# Reading a minibinder interface on a DUF2187 domain-containing protein

Target, DUF2187 domain-containing protein: MKIGKIEIKEGDKIRFMIGIRIFIGTIKQITEYNDVIVEDLLGNIIAFKPRNAKFIQLLTEEEWNRILERYNQNKK

Starting minibinder, the first baseline: SEEIEAKIAKLKLTDEELEELFQILMSGSESEIKSFVRRVLRRNGLDPGSDIFKIAVKQLIQSKKIWNLVEN

Predicted structure:
């Protein structure tokens, strides 16, 4: 699936903003109707349409690993 | 609720509000968060004295935590 110049697929790590809320997670599914299903760091399932999101960015494996490290350090 | 979250998802921010949002995500106090949310809600024709305010403030606090994970 393409969003502007970015191609996304299942398994990709993604950051996006809807309204004033920022999300990060793993793409679990892209539906026939172009809904993108994301699982966040807490296991919550978030569905969005790309046209409703801003600042969509794919995260590299290195970026994702740094986020996981910070998340695990900040769990308390 | 789902209806309230949908309204928050559709909020429009001016360029100035967007710049202020990023400053708040980096270092904003709870007071600054609340002040910002009230102004954005009023400009979007929404009542800052209703449940939408509490939910939007909670969302922005959560976004600040997530932003810190990404930016650092």
């Amino acid at each position: 699936m393409k969003i502007g110049k970015i191609e996304i697929k299942e398994g990709d790590k993604i950051r996006f903003m809807i309204g004033i809320r920022i999300f990060i997670g793993t793409i679990k599914q892209i539906t026939e109707y172009n809904d993108v299903i994301v699982e966040d760091l807490l296991g919550n399932i978030i569905a969005f349409k790309p046209r409703n999101a801003k600042f969509i960015q794919l995260l590299t494996e290195e970026e994702w690993n740094r986020i996981l490290e910070r998340y695990n350090q900040n769990k308390k | 609720s789902e209806e309230i979250e949908a309204k928050i998802a559709k909020l429009k921010l001016t360029d100035e509000e967007l710049e202020e949002l990023f400053q708040i995500l980096m270092s904003g106090s709870e007071s600054e968060i609340k002040s910002f949310v009230r102004r954005v809600l009023r400009r979007n024709g929404l009542d800052p004295g209703s449940d939408i305010f509490k939910i939007a403030v909670k969302q922005l606090i959560q976004s600040k935590k997530i932003w810190n994970l990404v930016e650092n």

Neither the structures nor the shifts in binding described here were measured; all of them were computed.

## Helix 2 and helix 4 over the target's strands

The first mutant carried three edits, L11Y, L21I and Q59M, and was much less likely to bind than the baseline, by the model. In the baseline, Leu21 on helix 2 rested against the target's Met17, and Gln59 on helix 4 lay along the target's Arg21. Leu11, in a loop, had no lasting contact. The mutant's placement on the target was too uncertain to read new contacts from, and nothing here separates the three edits.

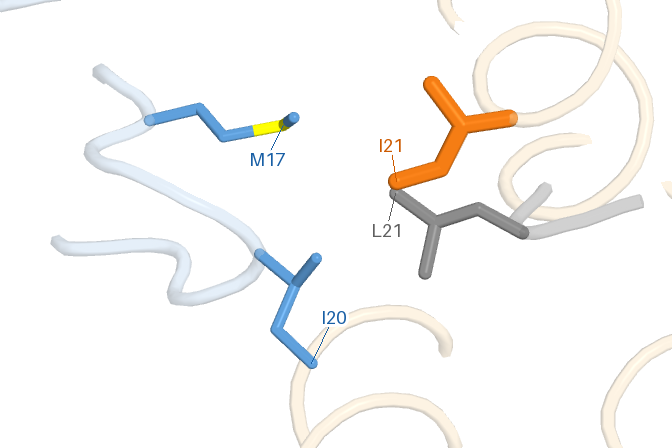
Close-up of L21I, with the old side chain in gray, the new one in orange and the target's Met17 and Ile20 in blue. Each close-up shows one of several predicted models, with close polar atoms joined by dashes; the description keeps to bonds found in a majority of the models.

Next came a single edit on helix 4, S63A. This mutant was less likely to bind, by the model. The side chain of Ser63 had hydrogen-bonded to the backbone of the target's Ile20 and Ile22, while also resting against Ile22. Alanine is of similar size but has no hydroxyl, so the loss of those hydrogen bonds probably explains the drop, although the mutant's own pose was unclear.

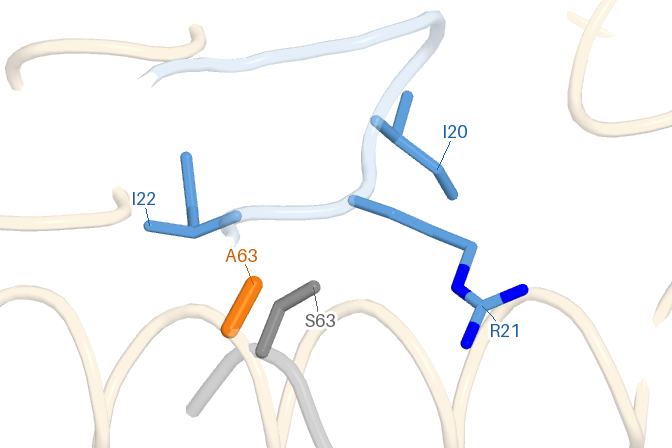
Close-up of S63A beside the target's Ile20, Arg21 and Ile22.

## Helix 1 and the end of helix 4

A9I and V70D were then tried together, and the model rated the pair less likely to bind. Ala9, on helix 1, shared a backbone-to-backbone hydrogen bond with the target's Gly19; Val70, near the end of helix 4, sat against the target's Ile24. Aspartate would bring a negative charge to that greasy contact, a plausible cost. The bulkier isoleucine may matter as much, and the uncertain pose doesn't settle it.

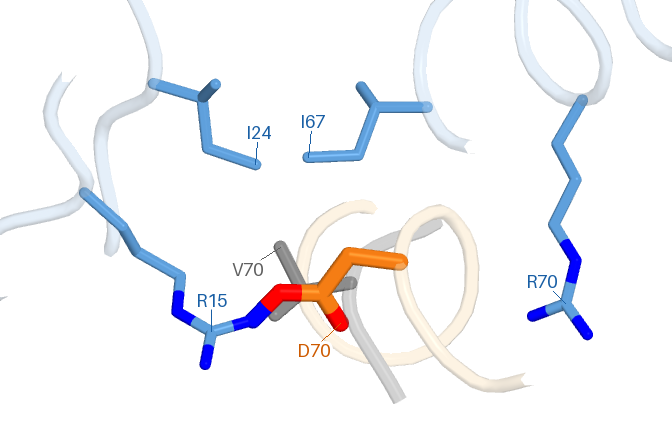
Close-up of V70D, with the target's Arg15, Ile24, Ile67 and Arg70.

One position earlier on helix 4, L69V was made alone. By the model, binding became less likely. Leu69 covered the target's Arg70 and Tyr71 with its side chain, and its backbone hydrogen-bonded to Arg70. Valine is also hydrophobic but smaller, so it probably covered less of that surface. No reliable pose was available to confirm this.

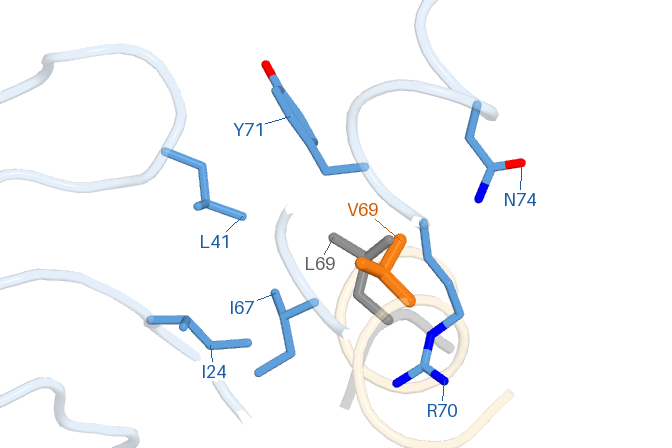
Close-up of L69V, with the target's Ile24, Leu41, Ile67, Arg70, Tyr71 and Asn74.

## The loop and the greasy face of helix 2

The next mutant combined L11I, L13M and L25H, and it too was less likely to bind than the baseline, by the model. Leu13, in the loop, touched the target's Ile20, and Leu25, on helix 2, touched the target's Ile22; Leu11 again had no steady partner. Histidine is more polar than leucine and so a poorer match for Ile22, which may have contributed. With three edits and no dependable pose, the blame can't be assigned.

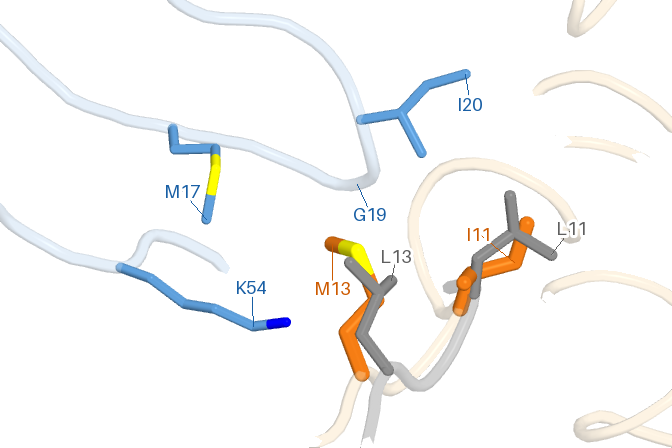
Close-up of L13M and L11I, with the target's Met17, Gly19, Ile20 and Lys54.

F22L, L25M and I66A followed as a set. The model again put this mutant below the baseline, as less likely to bind. Phe22 on helix 2 had lain against the target's Phe55, Leu25 against Ile22, and Ile66 on helix 4 against both Ile22 and Ile24. Two of the edits, F22L and I66A, shrank a hydrophobic side chain, so lost greasy surface is a reasonable guess. The new contacts could not be read.

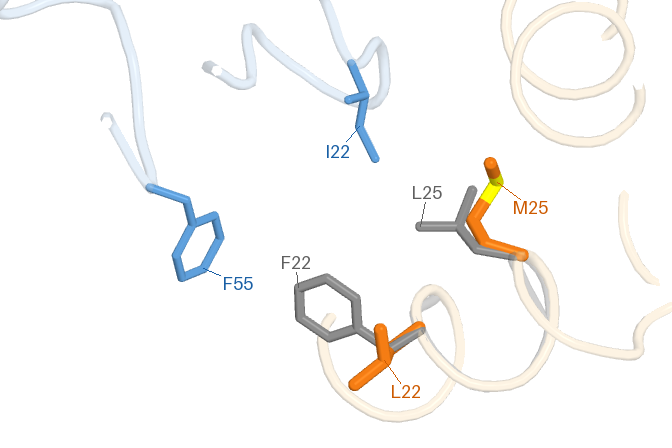
Close-up of F22L and L25M, laid onto the earlier design's pose, with the target's Ile22 and Phe55.

L18V was paired with L69D, and binding was much less likely, by the model. Leu18, on helix 2, had covered the target's Phe55, and Leu69 had covered Arg70 and Tyr71. One edit trimmed a hydrophobic side chain and the other replaced one with a charge; either could have hurt, and the pose was too unsure to tell them apart.

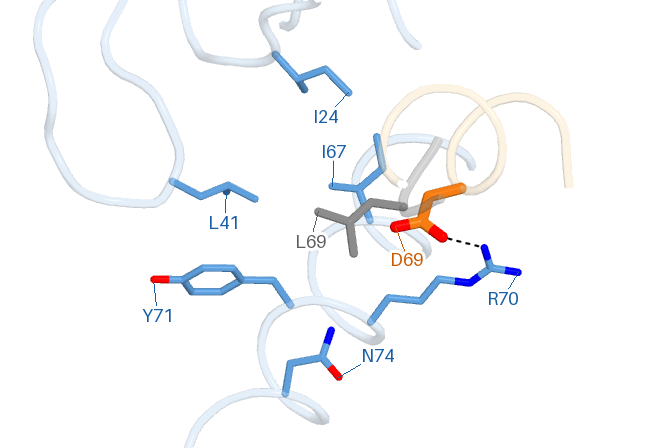
Close-up of L69D, with the target's Ile24, Leu41, Ile67, Arg70, Tyr71 and Asn74.

## Position 70 and its surroundings

V70S was a lone edit near the end of helix 4. This mutant was much more likely to bind, by the model, and became the new baseline. Val70 had only its contact with the target's Ile24. Ser70 instead hydrogen-bonded to the target's Arg15 and rested against Ile67. A small polar side chain can form a hydrogen bond that valine's cannot, which may account for the gain.

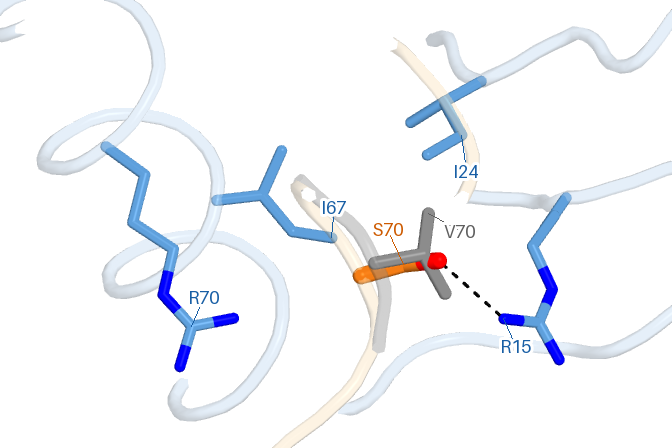
Close-up of V70S, with the target's Arg15, Ile24, Ile67 and Arg70.

Onto that baseline went I8A, L25M and E71V, giving a mutant much less likely to bind, by the model. Ile8, on helix 1, had touched the target's Ile20; Ala8 had no steady contact, perhaps because it is so much smaller. Glu71, in the final loop, lost its salt bridge with the target's Arg15, though its backbone hydrogen bond to Arg70 survived as Val71. Met25 still met Ile22. The edits' shares of the loss remain unknown.

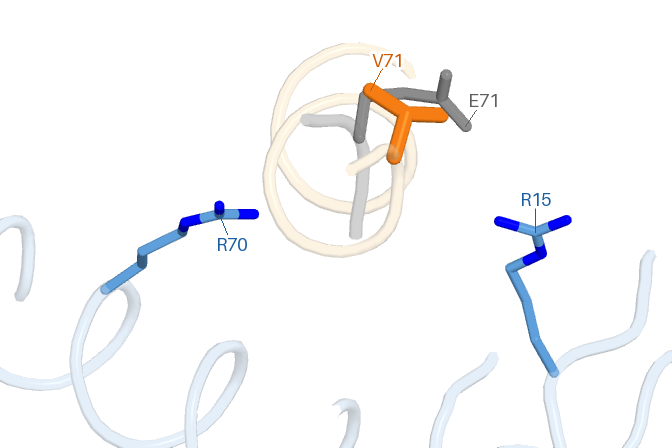
Close-up of E71V, with the target's Arg15 and Arg70.

L60H, alone on helix 4, also left the design much less likely to bind, by the model. Both Leu60 and His60 only grazed the target's Ile20, yet nearby Ser63 lost its hydrogen bond to the backbone of Ile20. A more polar residue may suit this greasy neighbor poorly, but the contacts don't fully explain so large a drop.

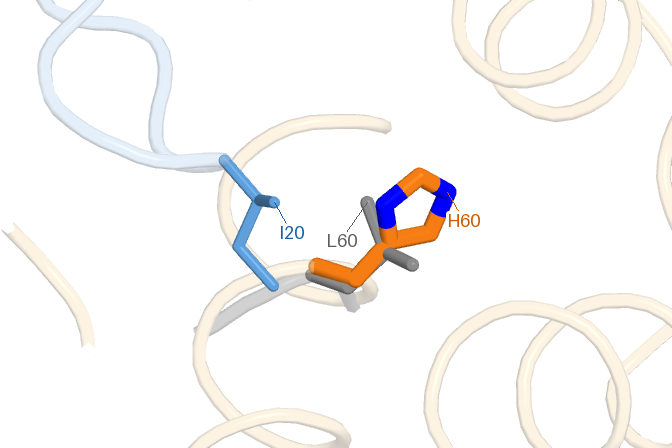
Close-up of L60H beside the target's Ile20.

L25F and L60M went in together. By the model, the chance of binding was essentially unchanged, and the baseline stayed as it was. Phe25 still rested against the target's Ile22, and Met60 still brushed Ile20. All four side chains, old and new, are hydrophobic, which fits the even result.

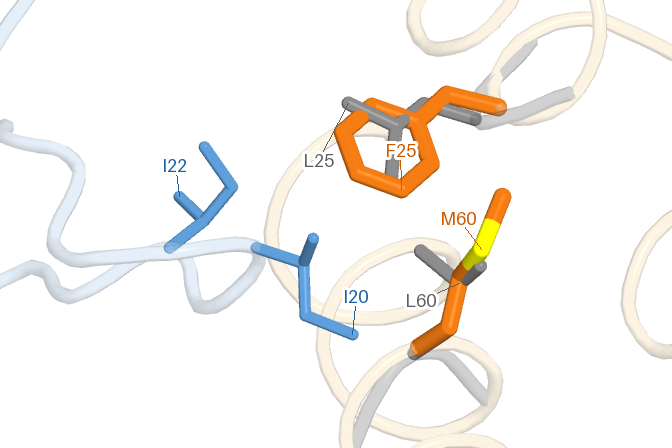
Close-up of L25F and L60M, with the target's Ile20 and Ile22.

V40L, D51A and S70V made up the next mutant, which was about as likely to bind as the baseline, by the model, and was not carried forward. Val70 gave up the hydrogen bond to the target's Arg15 but rested against Arg15 and Ile24. Leu40, on helix 3, lightly touched Ile20, whereas position 51, on helix 4, had no steady contact before or after. Either serine mattered less in this setting or another edit made up for its loss.

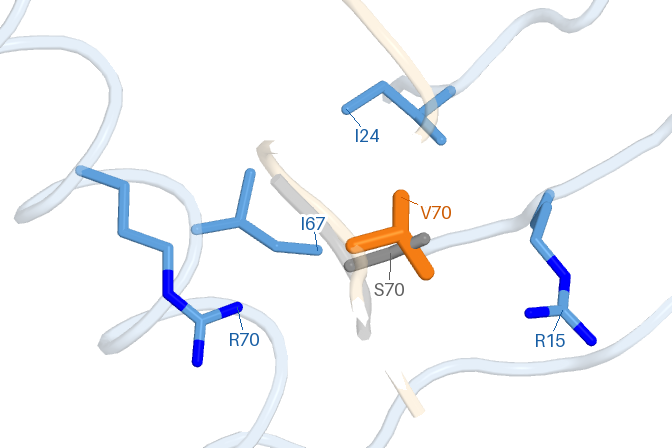
Close-up of S70V, with the target's Arg15, Ile24, Ile67 and Arg70.

## Both ends of the interface again

L69D was now made by itself, and the mutant was much less likely to bind, by the model. Asp69 formed a salt bridge with the target's Arg70, but the backbone hydrogen bond to Arg70 and the contact with Tyr71 disappeared. Ala9 also lost its backbone hydrogen bond with Gly19. Apparently, matching Arg70's charge did not repay the loss of a large hydrophobic side chain.

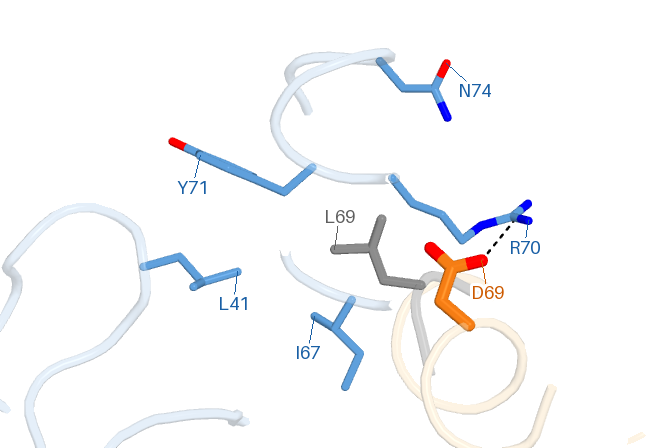
Close-up of L69D, with the target's Leu41, Ile67, Arg70, Tyr71 and Asn74.

On helix 1, I8L and K10G were combined. The model judged this mutant more likely to bind, so it became the baseline. Leu8 touched the target's Gly19 and Ile20 only lightly, position 10 had no steady contact either way, and Ala9's hydrogen bond with Gly19 was gone. The binder's Glu5, however, gained a salt bridge with the target's Arg21. That pairing of opposite charges may have helped, but the two edits can't be separated.

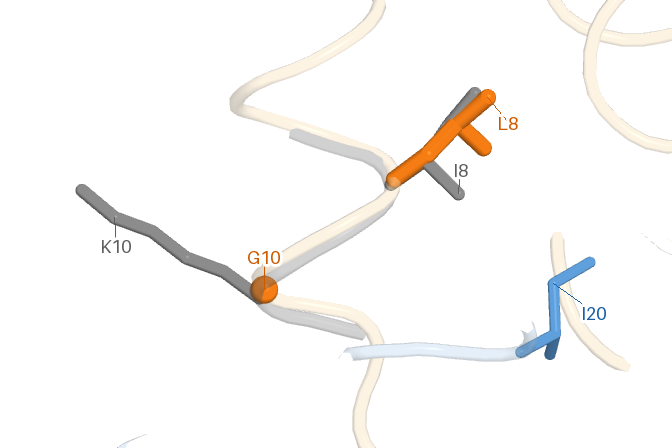
Close-up of I8L and K10G, with the target's Ile20.

L8N, Q59L and L69Y together made binding much less likely, by the model. They replaced Leu8, Gln59 with its contacts to the target's Ile20 and Arg21, and Leu69 over Arg70 and Tyr71. Polar asparagine is a doubtful partner for Ile20, but no trustworthy pose emerged, and the fault could lie with any of the three.

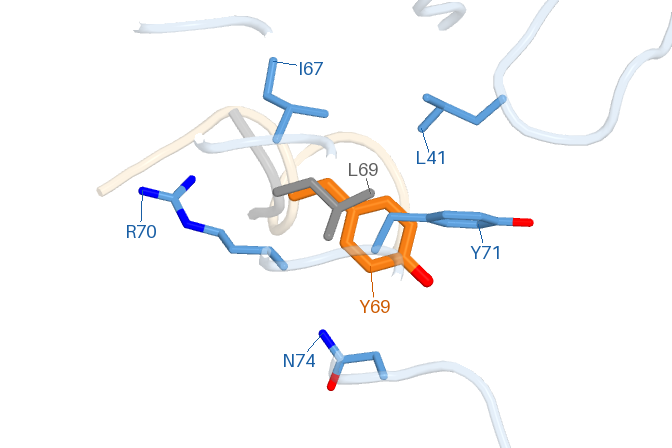
Close-up of L69Y, with the target's Leu41, Ile67, Arg70, Tyr71 and Asn74.

L13Q and L69A gave another mutant much less likely to bind, by the model. The side chain of Gln13 gained hydrogen bonds to the backbone of the target's Gly19 and to Lys54, but Leu13's contact with Ile20 was lost. Ala69 kept the backbone hydrogen bond and some contact with Arg70, but no longer reached Tyr71. The new polar contacts evidently did not offset the hydrophobic losses, whichever edit cost more.

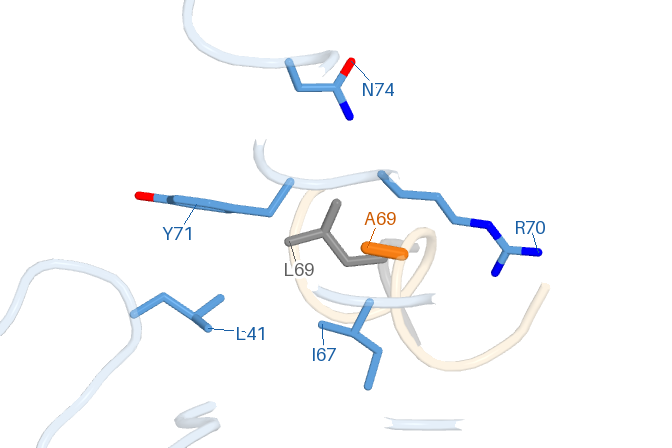
Close-up of L69A, with the target's Leu41, Ile67, Arg70, Tyr71 and Asn74.

L21F, D51A and N68Q were tried as a trio, and the result was more likely to bind than the baseline, by the model; it was carried forward. Leu21 had met only the target's Met17, while Phe21 met Met17, Ile20 and Ile22, as a larger aromatic side chain plausibly could. Position 51 stayed without contact, and position 68 still just brushed Arg70. Leu11 gained contact with Ile20 as Leu13 lost it, and Asn72 gained a hydrogen bond to Arg66. The salt bridges from Glu5 and Glu71 vanished. Phe21 is the likeliest contributor, though no mutant tested it alone.

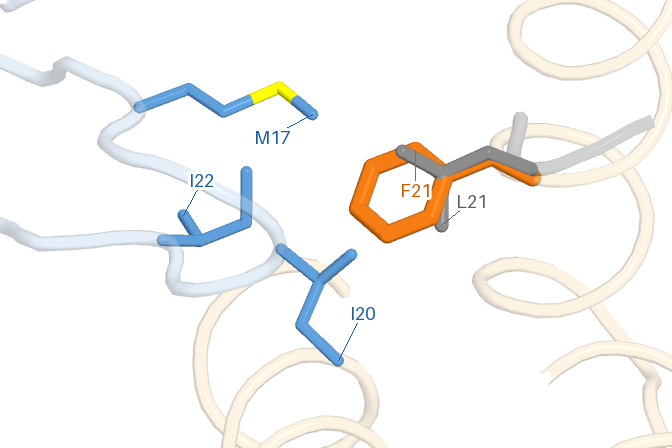
Close-up of L21F, with the target's Met17, Ile20 and Ile22.

That last mutant was the best design overall, and much more likely to bind than the starting one, by the model.

Final design: SEEIEAKLAGLKLTDEELEEFFQILMSGSESEIKSFVRRVLRRNGLDPGSAIFKIAVKQLIQSKKIWQLSEN

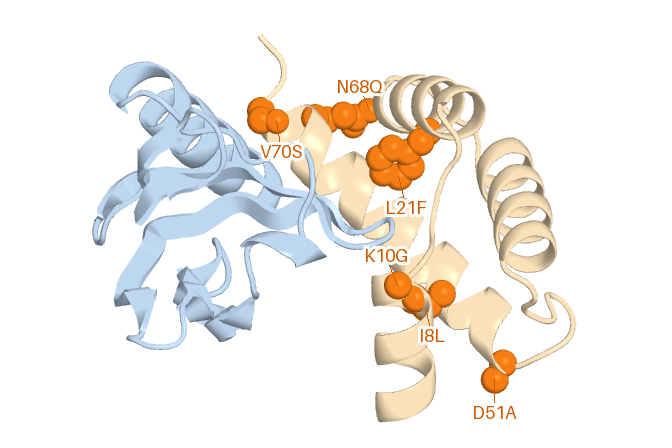
The whole final complex, with the target in pale blue, the binder in pale orange and side chains that differ from the start as orange spheres.

## What this target wants from a binder

The predictions favor a hydrophobic binder face against the target's Met17, Ile20, Ile22, Ile24 and Phe55. Binder positions 18, 21, 22, 25 and 66 supply most of it. Phenylalanine looked promising at 21 and acceptable at 25, while smaller side chains at 18, 22 and 66 appeared only in weaker mutants, always alongside other edits.

Two helix 4 positions have firmer support, because single edits tested them. Position 63 favors serine, whose side chain can hydrogen-bond to the target's backbone. Position 69 favors leucine: valine and aspartate each did worse alone, and alanine and tyrosine did worse in combinations. Position 60 seems to need a hydrophobic residue, since histidine alone was costly and methionine, alongside L25F, was tolerated.

Position 70 is less settled. Serine brought a large predicted gain, yet a mutant that restored valine with two other edits did about as well. Salt bridges to the target's Arg15 and Arg21 look optional, as the final design has neither.

What the predictions advise against is a charge at position 69, a polar residue at 60, and giving up hydrophobic cover in exchange for new polar contacts.